How does a protein grip a patch of strands and loops where oily side chains sit among charged and polar ones? Covering the oily groups releases water, but every polar group buried alongside them needs a new partner. This is the problem a nanobody faces on our target, an RsmE family RNA methyltransferase from Burkholderia.

Target sequence: MNEATTTAAVPRFFVDAALRADATLALPADVARHVQVLRLQPGDVLALFDGTGGQYRARLVEVDKRSALVQVDTFEPAEAEPPYRVTLAR

Starting nanobody: QVKLQESGGGLVQPGESLTLSCAVSVRIDSNWYLGWYRQAPGKQREMVASIQRNGKTYYLDSVKGRFTVSRDNTKNTVKLQMNSLKPEDTAIYYCNAIHVISREGDSYWGQGTQVTVSS

Here is the predicted structure of the unmutated complex.
């Protein structure tokens, strides 16, 4: 029950593009540079958000100096956080 | 419409080898990413090996030195040579191909082939 279960942060990246589940897209050079600075490898999981609420879980497929190709797996709505933390609106 | 068909799975003993093959129904060139993934029961799908568009290969750490991914342009196939198989390699193995067009990719998946390594 130590730090391995509570603190491993999946890197989060803002994407100025319409995201959807199951999409595959190349992220622009500034994101690709950040991915490389963080030393992410193909196969690693990351999170994407487009500013419309929630986030998308994605997997890095390939990366070079100009782009990072990702496969988007699932959408995680803000309200889909663990039930213990969900507050129902009146 | 692109179709991928895996073959070569089966039941083997620990320490044995298998070669998985993936037939791709269209010509693949340098605009294509090719990868192998696996999913064991109750676990998330994970990338096992890939061939990037620039030709570079990547491997999951637990399979490095045992698995080799390659492509055969003459037969339009992608192969995964799996040596020194272990029970933890038991999974359904999926071929993945991505055709990258500008900033988007068209992703294609095979139906999967079962690999079972009995202990």
């Amino acid at each position: 029950m130590n730090e391995a279960t509570t603190t491993a942060a999946v890197p989060r990246f803002f994407v100025d593009a319409a995201l959807r589940a199951d999409a595959t897209l190349a992220l622009p050079a500034d994101v690709a540079r950040h991915v490389q600075v963080l030393r992410l490898q193909p196969g690693d999981v990351l999170a994407l958000f487009d500013g419309t609420g929630g986030q998308y879980r994605a997997r890095l497929v390939e990366v070079d100096k100009r782009s990072a190709l990702v496969q988007v797996d699932t959408f995680e709505p803000a309200e889909a956080e663990p039930p213990y933390r969900v507050t129902l609106a009146r | 419409q692109v179709k991928l068909q895996e073959s070569g799975g089966g039941l083997v003993q620990p320490g044995e080898s298998l070669t998985l093959s993936c037939a791709v129904s269209v010509r693949i060139d340098s605009n294509w990413y090719l990868g192998w993934y696996r999913q064991a029961p109750g676990k998330q799908r994970e990338m096992v090996a890939s061939i990037q568009r620039n030709g570079k290969t990547y491997y999951l750490d637990s399979v490095k030195g045992r698995f080799t991914v390659s492509r055969d342009n003459t037969k339009n196939t992608v192969k995964l040579q799996m040596n020194s198989l272990k029970p933890e390699d038991t999974a359904i193995y999926y071929c993945n191909a991505i055709h990258v067009i500008s900033r988007e990719g068209d992703s294609y998946w095979g139906q999967g082939t079962q690999v079972t390594v009995s202990s």

All structures and binding outcomes here are computed, not measured. Numbering is sequential along each chain and follows no antibody scheme. Every change is in the binder, whose three variable loops are CDR1, CDR2 and CDR3.

## Trial 1

Binder Y33 in CDR1 rests on target V61, and Y58 in CDR2 on target P42. Does Y33→R/Y58→T push affinity up or down?

Result: Down, and steeply, in the prediction. No reliable bound arrangement emerges. Trading two rings for a charge and a small polar group probably leaves these nonpolar spots poorly covered.

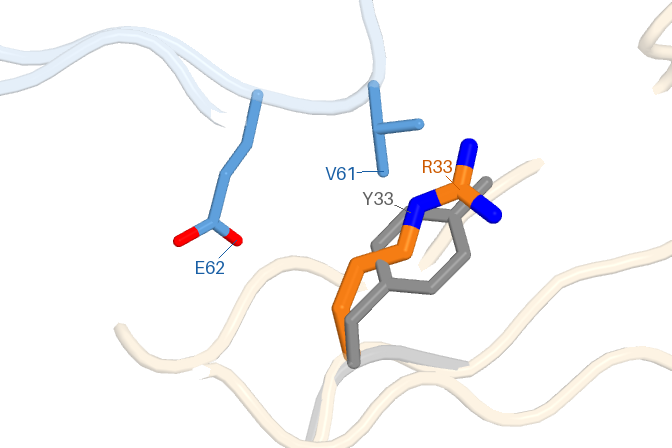
Y33→R laid onto the earlier pose, with the old side chain gray, the new one orange, and target V61 and E62 blue. Only one of the repeated predictions is pictured each time, with dashes for its possible hydrogen bonds; the discussion ignores those that don't recur across predictions.

## Trial 2

In CDR2, R53 forms a salt bridge and a backbone hydrogen bond with target E62. In CDR3, S107 hydrogen-bonds to target Q71. Would R53→Q/S107→L be worth keeping?

Result: No, predicted binding declines sharply. The binder cannot be placed with confidence. Glutamine lacks the charge and leucine the hydroxyl, so either loss could be responsible.

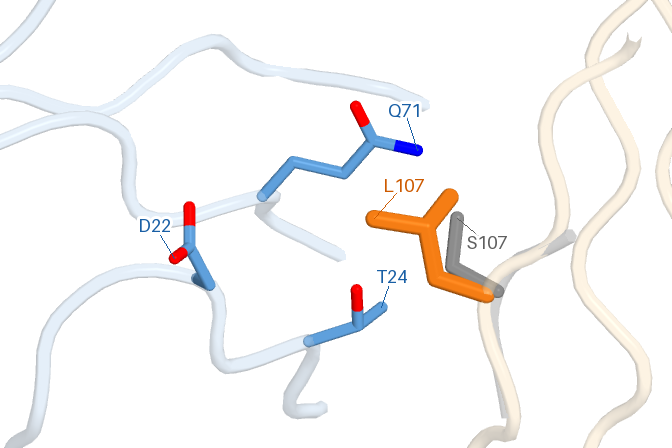
S107→L laid onto the earlier pose, near target D22, T24 and Q71.

## Trial 3

Neither I28 in CDR1 nor T57 in CDR2 touches the target consistently. With I28→L/T57→K, does the binder hold on any differently?

Result: Yes, it is predicted to hold on better, and this becomes the running best. Neither new residue makes a lasting contact, and binder I98 loses its packing against target L69. The contacts do not explain the gain.

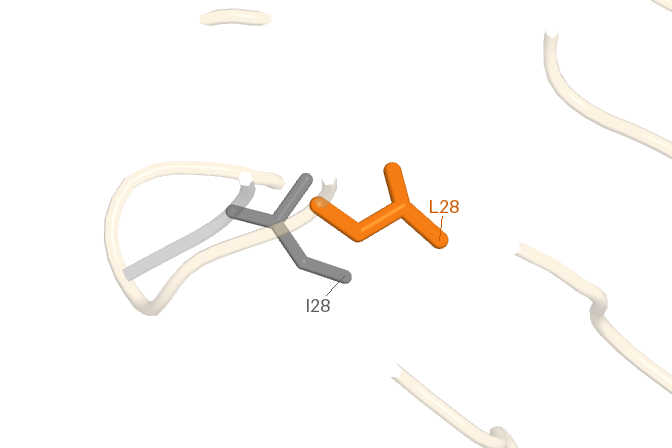
I28→L, with no target residue near enough to draw.

## Trial 4

Binder Y58 lies against target P42, while N96 in CDR3 grazes target Q71. If we can afford only improvements, does Y58→V/N96→K qualify?

Result: It does not; modelled binding falls a long way. No convincing complex forms. Valine may be too short to cover the proline, or lysine may be hard to accommodate.

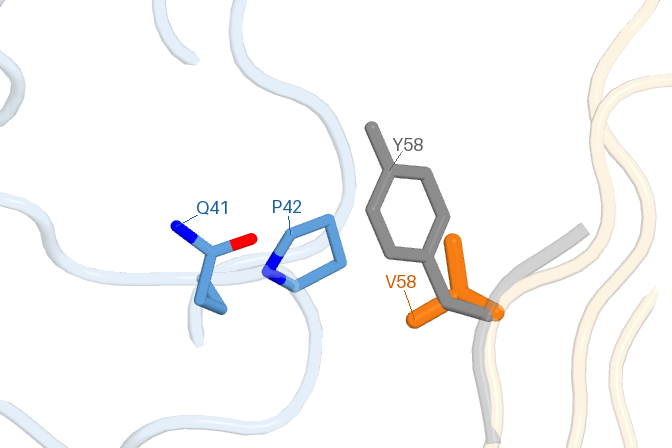
Y58→V laid onto the earlier pose, beside target Q41 and P42.

## Trial 5

Binder Y58 covers target P42, and I98 in CDR3 nestles among target T24, V61 and Q71. Where does Y58→M/I98→M stand relative to the running best?

Result: Far behind in predicted binding, with no dependable placement. Methionine is nonpolar but flexible, which suggests that shape matters at one or both positions.

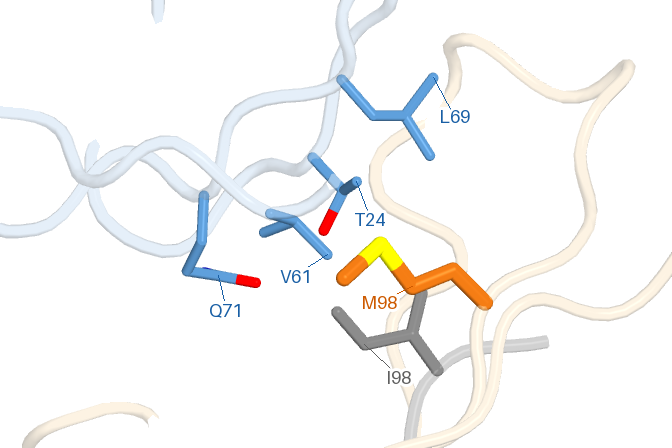
I98→M among target T24, V61, L69 and Q71.

## Trial 6

Binder Y33 now leans on target V61 and E62, while S102 in CDR3 has no regular partner. Which way does Y33→V/S102→E move affinity?

Result: Up, by the computation, and both changes join the running best. V33 touches target E62, and E102 finds no stable contact. Framework residue M47 gains packing against target R59 and V61, and binder Y58 against target Q41. Perhaps the smaller valine lets this face settle closer, though the glutamate may also contribute.

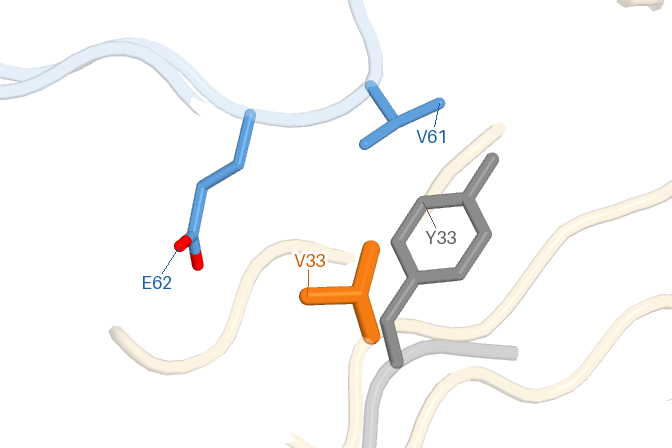
Y33→V beside target V61 and E62.

## Trial 7

Binder R53 pairs with the charge of target E62, and I98 spans target T24 and V61. Would R53→S/I98→V earn its place?

Result: No, predicted binding is much weaker. S53 hydrogen-bonds to target E62 but offers no salt bridge, and V98 reaches only target V61. Binder M47 also leaves target R59 and V61. The lost charge, the shorter reach or both are plausible causes.

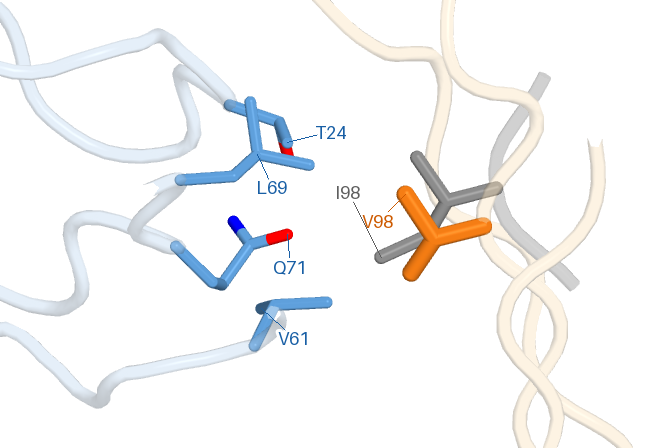
I98→V with target T24, V61, L69 and Q71.

## Trial 8

S50 in CDR2 just brushes target V61, which binder I98 contacts along with target T24. Does S50→E/I98→V alter the grip?

Result: Yes, the modelled grip loosens greatly. E50 only skims target P42 and V61. Again V98 misses target T24, and M47 loses target R59 and V61. The repetition casts suspicion on valine, although an unpaired carboxylate near nonpolar groups could be costly too.

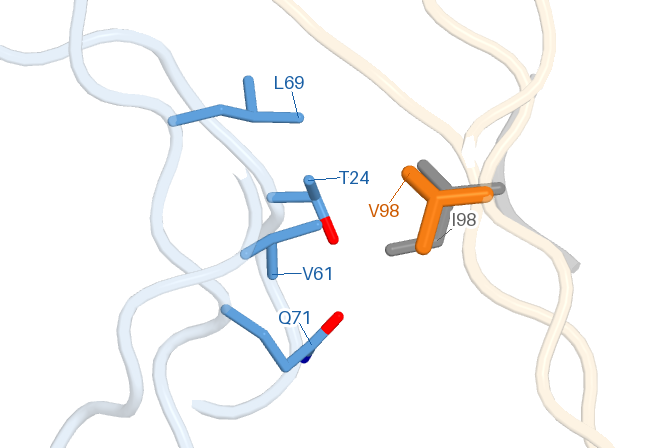
I98→V facing target T24, V61, L69 and Q71.

## Trial 9

In CDR3, R103 and G105 make backbone-to-backbone hydrogen bonds with target A26 and T24, respectively. The arginine also lies against target A26 and bonds to the backbone there and at L27. On a budget reserved for gains, does R103→Y/G105→R qualify?

Result: No, computed binding drops heavily. Y103 has no persistent contact, and R105 presses on target T24 and L69 without the backbone bond. New contacts from binder N96 and I98 to target Q71 apparently cannot replace the pairing between backbones.

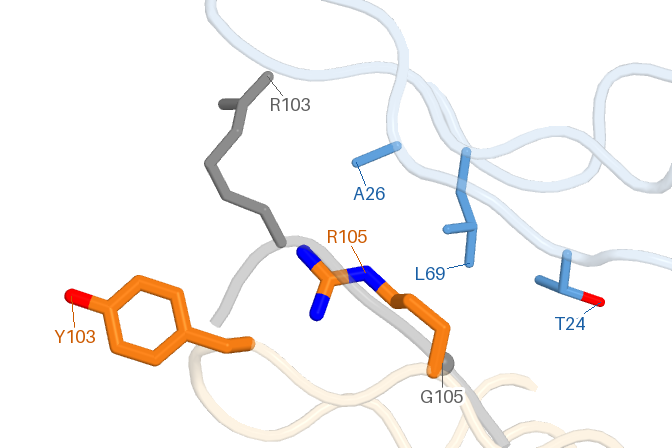
R103→Y/G105→R near target T24, A26 and L69, with the old binder laid onto the new pose.

## Trial 10

Q52 in CDR2 hydrogen-bonds to the backbone of target V61 and touches E62 next to it. Binder I98 covers target T24 and V61. Where does Q52→D/I98→L place against the running best?

Result: Far behind, as modelled. D52 loses the hydrogen bond and brings a negative charge close to target E62, while L98 keeps both contacts. Binder V33 and M47 lose some packing. Repulsion is a likely culprit, though leucine is not cleared.

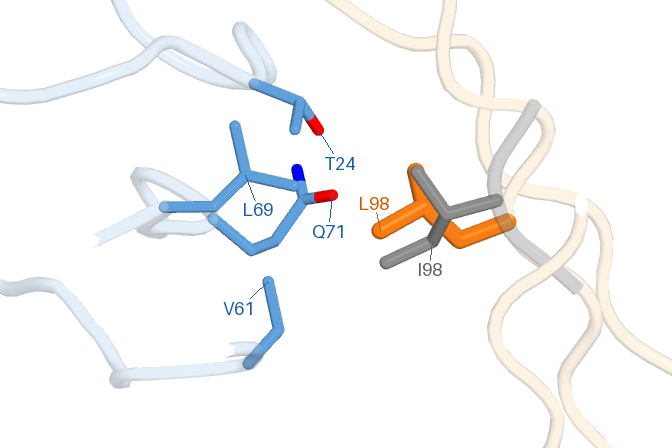
I98→L among target T24, V61, L69 and Q71.

## Trial 11

Binder R53 holds the salt bridge to target E62, and Y58 lies over target Q41 and P42. Does R53→F/Y58→R raise or lower affinity?

Result: It lowers predicted affinity greatly, leaving the binder's position uncertain. An aromatic ring and an arginine are still present, but each probably faces the wrong partner.

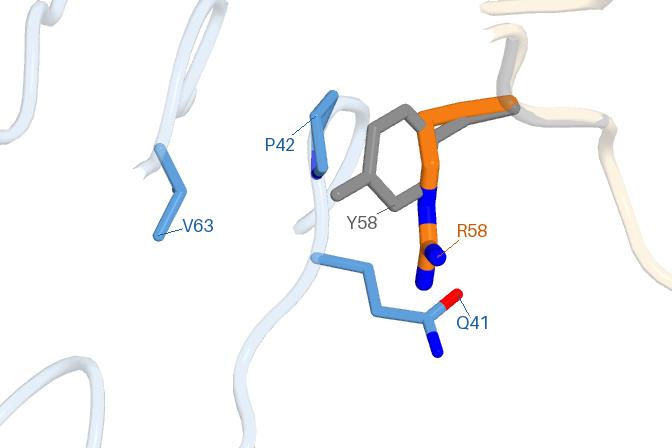
Y58→R laid onto the earlier pose, near target Q41, P42 and V63.

## Trial 12

Binder V33 touches target E62, and S107 bonds to target Q71. Is V33→A/S107→H worth adopting?

Result: No, expected binding declines severely. A33 still meets target E62, while H107 turns to the target's D22 for packing and T24 for a hydrogen bond. Framework Y37 loses target R59, and M47 loses target R59 and V61. The pair seems to unseat the framework.

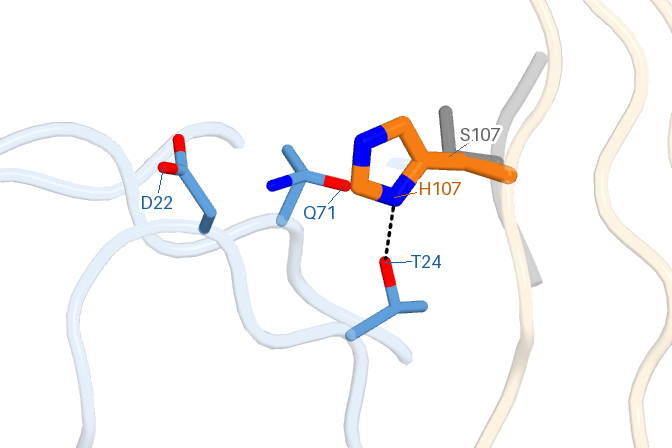
S107→H with target D22, T24 and Q71.

## Trial 13

In CDR3, E104 lightly touches target T24 and L25, and G105 pairs with the backbone of target T24. Does E104→V/G105→A change the binder's hold?

Result: Yes, it loses much of its predicted hold. V104 makes no lasting contact, and A105 rests on target T24. The backbone pairings at binder 103 and 105 both disappear, and gains elsewhere, including a salt bridge from framework R45 to target D73, do not compensate. Even a methyl group may keep the backbones apart.

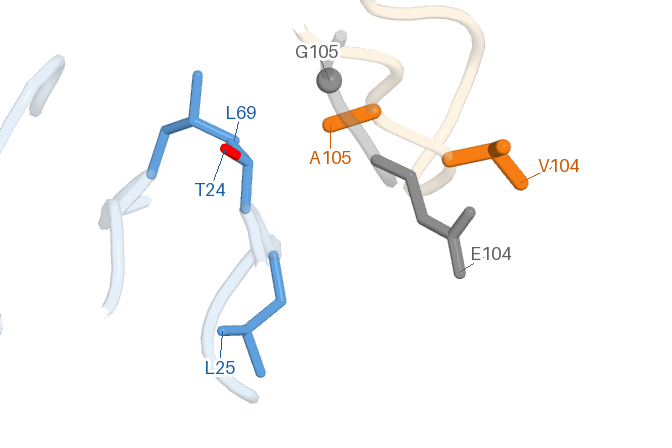
E104→V/G105→A beside target T24, L25 and L69.

## Trial 14

Binder Y58 covers target Q41 and P42, and G105 bonds to target T24. If only better binders get funded, does Y58→L/G105→Y make the cut?

Result: It does not; predicted binding plunges. L58 retains only target P42, and Y105 spreads over target T24, A26 and L69. The binder shifts, losing both CDR3 backbone pairings. Added bulk looks like a poor substitute for those hydrogen bonds.

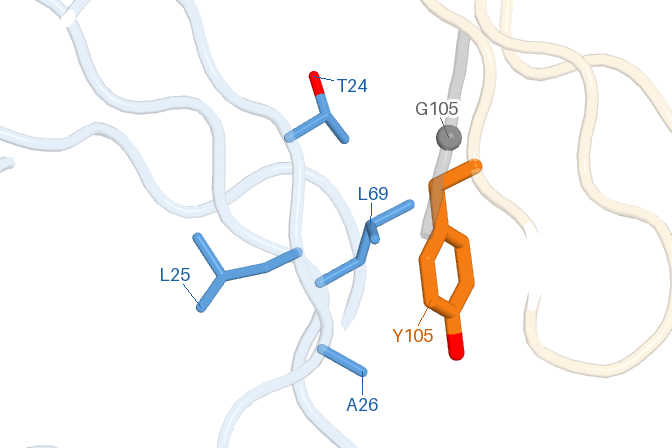
G105→Y against target T24, L25, A26 and L69.

## Trial 15

Binder R103 engages target A26 and L27, and S107 engages target Q71. How does R103→N/S107→H compare with the running best?

Result: Behind it in predicted binding, plainly but not drastically. N103 preserves the backbone pairing and packing with target A26, but lacks arginine's extra hydrogen bonds. H107 bonds to target T24 and Q71. The surviving backbone pairing may limit the damage.

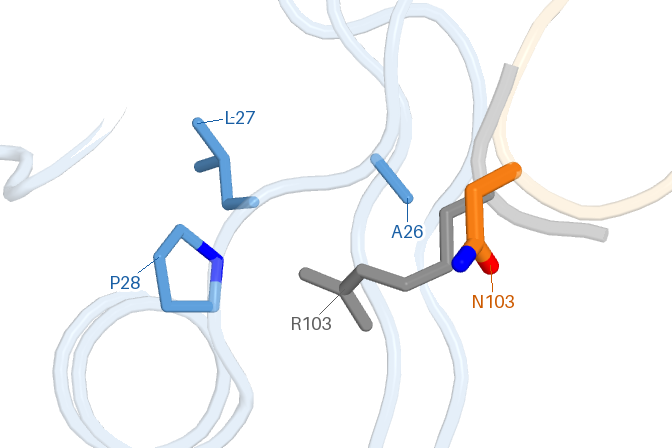
R103→N near target A26, L27 and P28.

## Trial 16

Binder V33 sits against target E62, and Y58 against target Q41 and P42. Does V33→Q/Y58→L send affinity up or down?

Result: Far down, the computation says. Q33 merely grazes target V61, and L58 keeps only target P42. The binder moves and finds new contacts, but R45 loses its backbone hydrogen bond with target R59, and M47 leaves target P42 and G43. Either change could be upsetting how the framework sits.

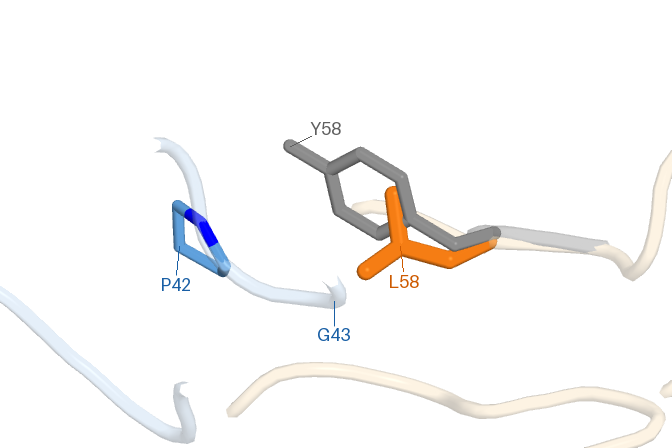
Y58→L near target P42 and G43, with the old binder laid onto the new pose.

## Trial 17

Binder V33 meets target E62, and G105 pairs with target T24. Should we keep V33→A/G105→R?

Result: No, modelled binding is far poorer. There is no trustworthy complex to inspect, but disrupted backbone pairing would fit the other replacements of this glycine.

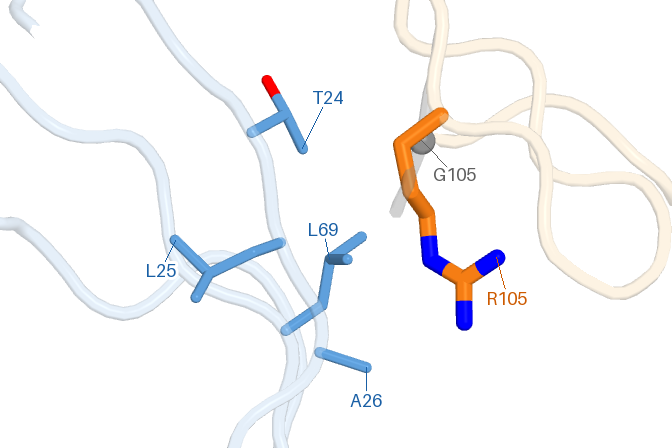
G105→R with target T24, L25, A26 and L69.

## Trial 18

Binder Y58 rests on target Q41 and P42, while V100 in CDR3 scarcely reaches target L69. Does Y58→L/V100→A hold the target any differently?

Result: Yes, its predicted hold is much weaker, and no clear binding position emerges. Losing the tyrosine ring is the likelier cause, since every variant without it fares badly, but alanine may share the blame.

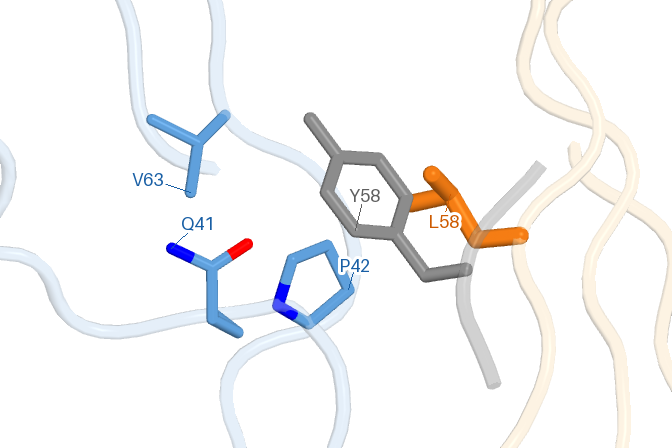
Y58→L beside target Q41, P42 and V63.

## What does this target want?

The best design comes from trial 6 and carries I28→L/Y33→V/T57→K/S102→E. It is predicted to bind far better than the start, with moderate confidence in the modelled interface.

Final sequence: QVKLQESGGGLVQPGESLTLSCAVSVRLDSNWVLGWYRQAPGKQREMVASIQRNGKKYYLDSVKGRFTVSRDNTKNTVKLQMNSLKPEDTAIYYCNAIHVIEREGDSYWGQGTQVTVSS

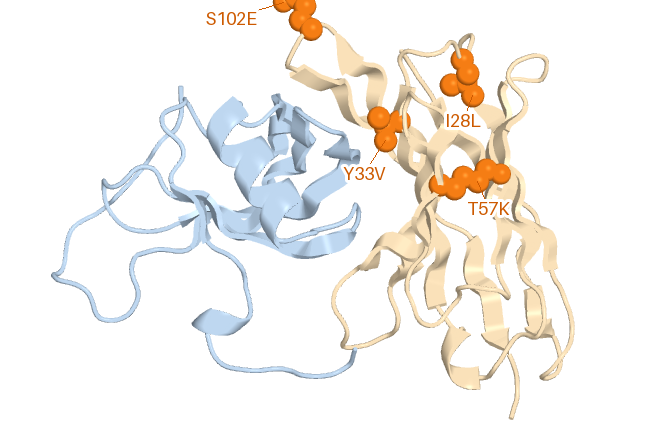
The final complex, with the target pale blue, the binder pale orange and the side chains that differ from the start as orange spheres.

Because every trial pairs two changes, the preference at any single position is an inference. In CDR3, the predictions favor backbone pairing with target T24 and A26, supported by glycine at binder 105 and by arginine, with its extra hydrogen bonds, at 103. They also favor isoleucine at 98 across target T24 and V61, and a small hydroxyl at 107 facing target Q71.

Around target E62, they favor a positive charge at binder 53, a neutral amide at 52 and a compact valine at 33. Target Q41 and P42 appear best covered by tyrosine at binder 58. The framework completes the interface, with Y37 and R45 meeting target R59, and M47 lying across target P42, G43, R59 and V61.

The predictions disfavor acids at binder 50 or 52, added bulk at 105, loss of the ring at 58 and even close relatives of isoleucine at 98. The designs they prefer keep the main contacts intact, with a smaller nonpolar residue at 33 and their other changes at positions that make no lasting contact with the target.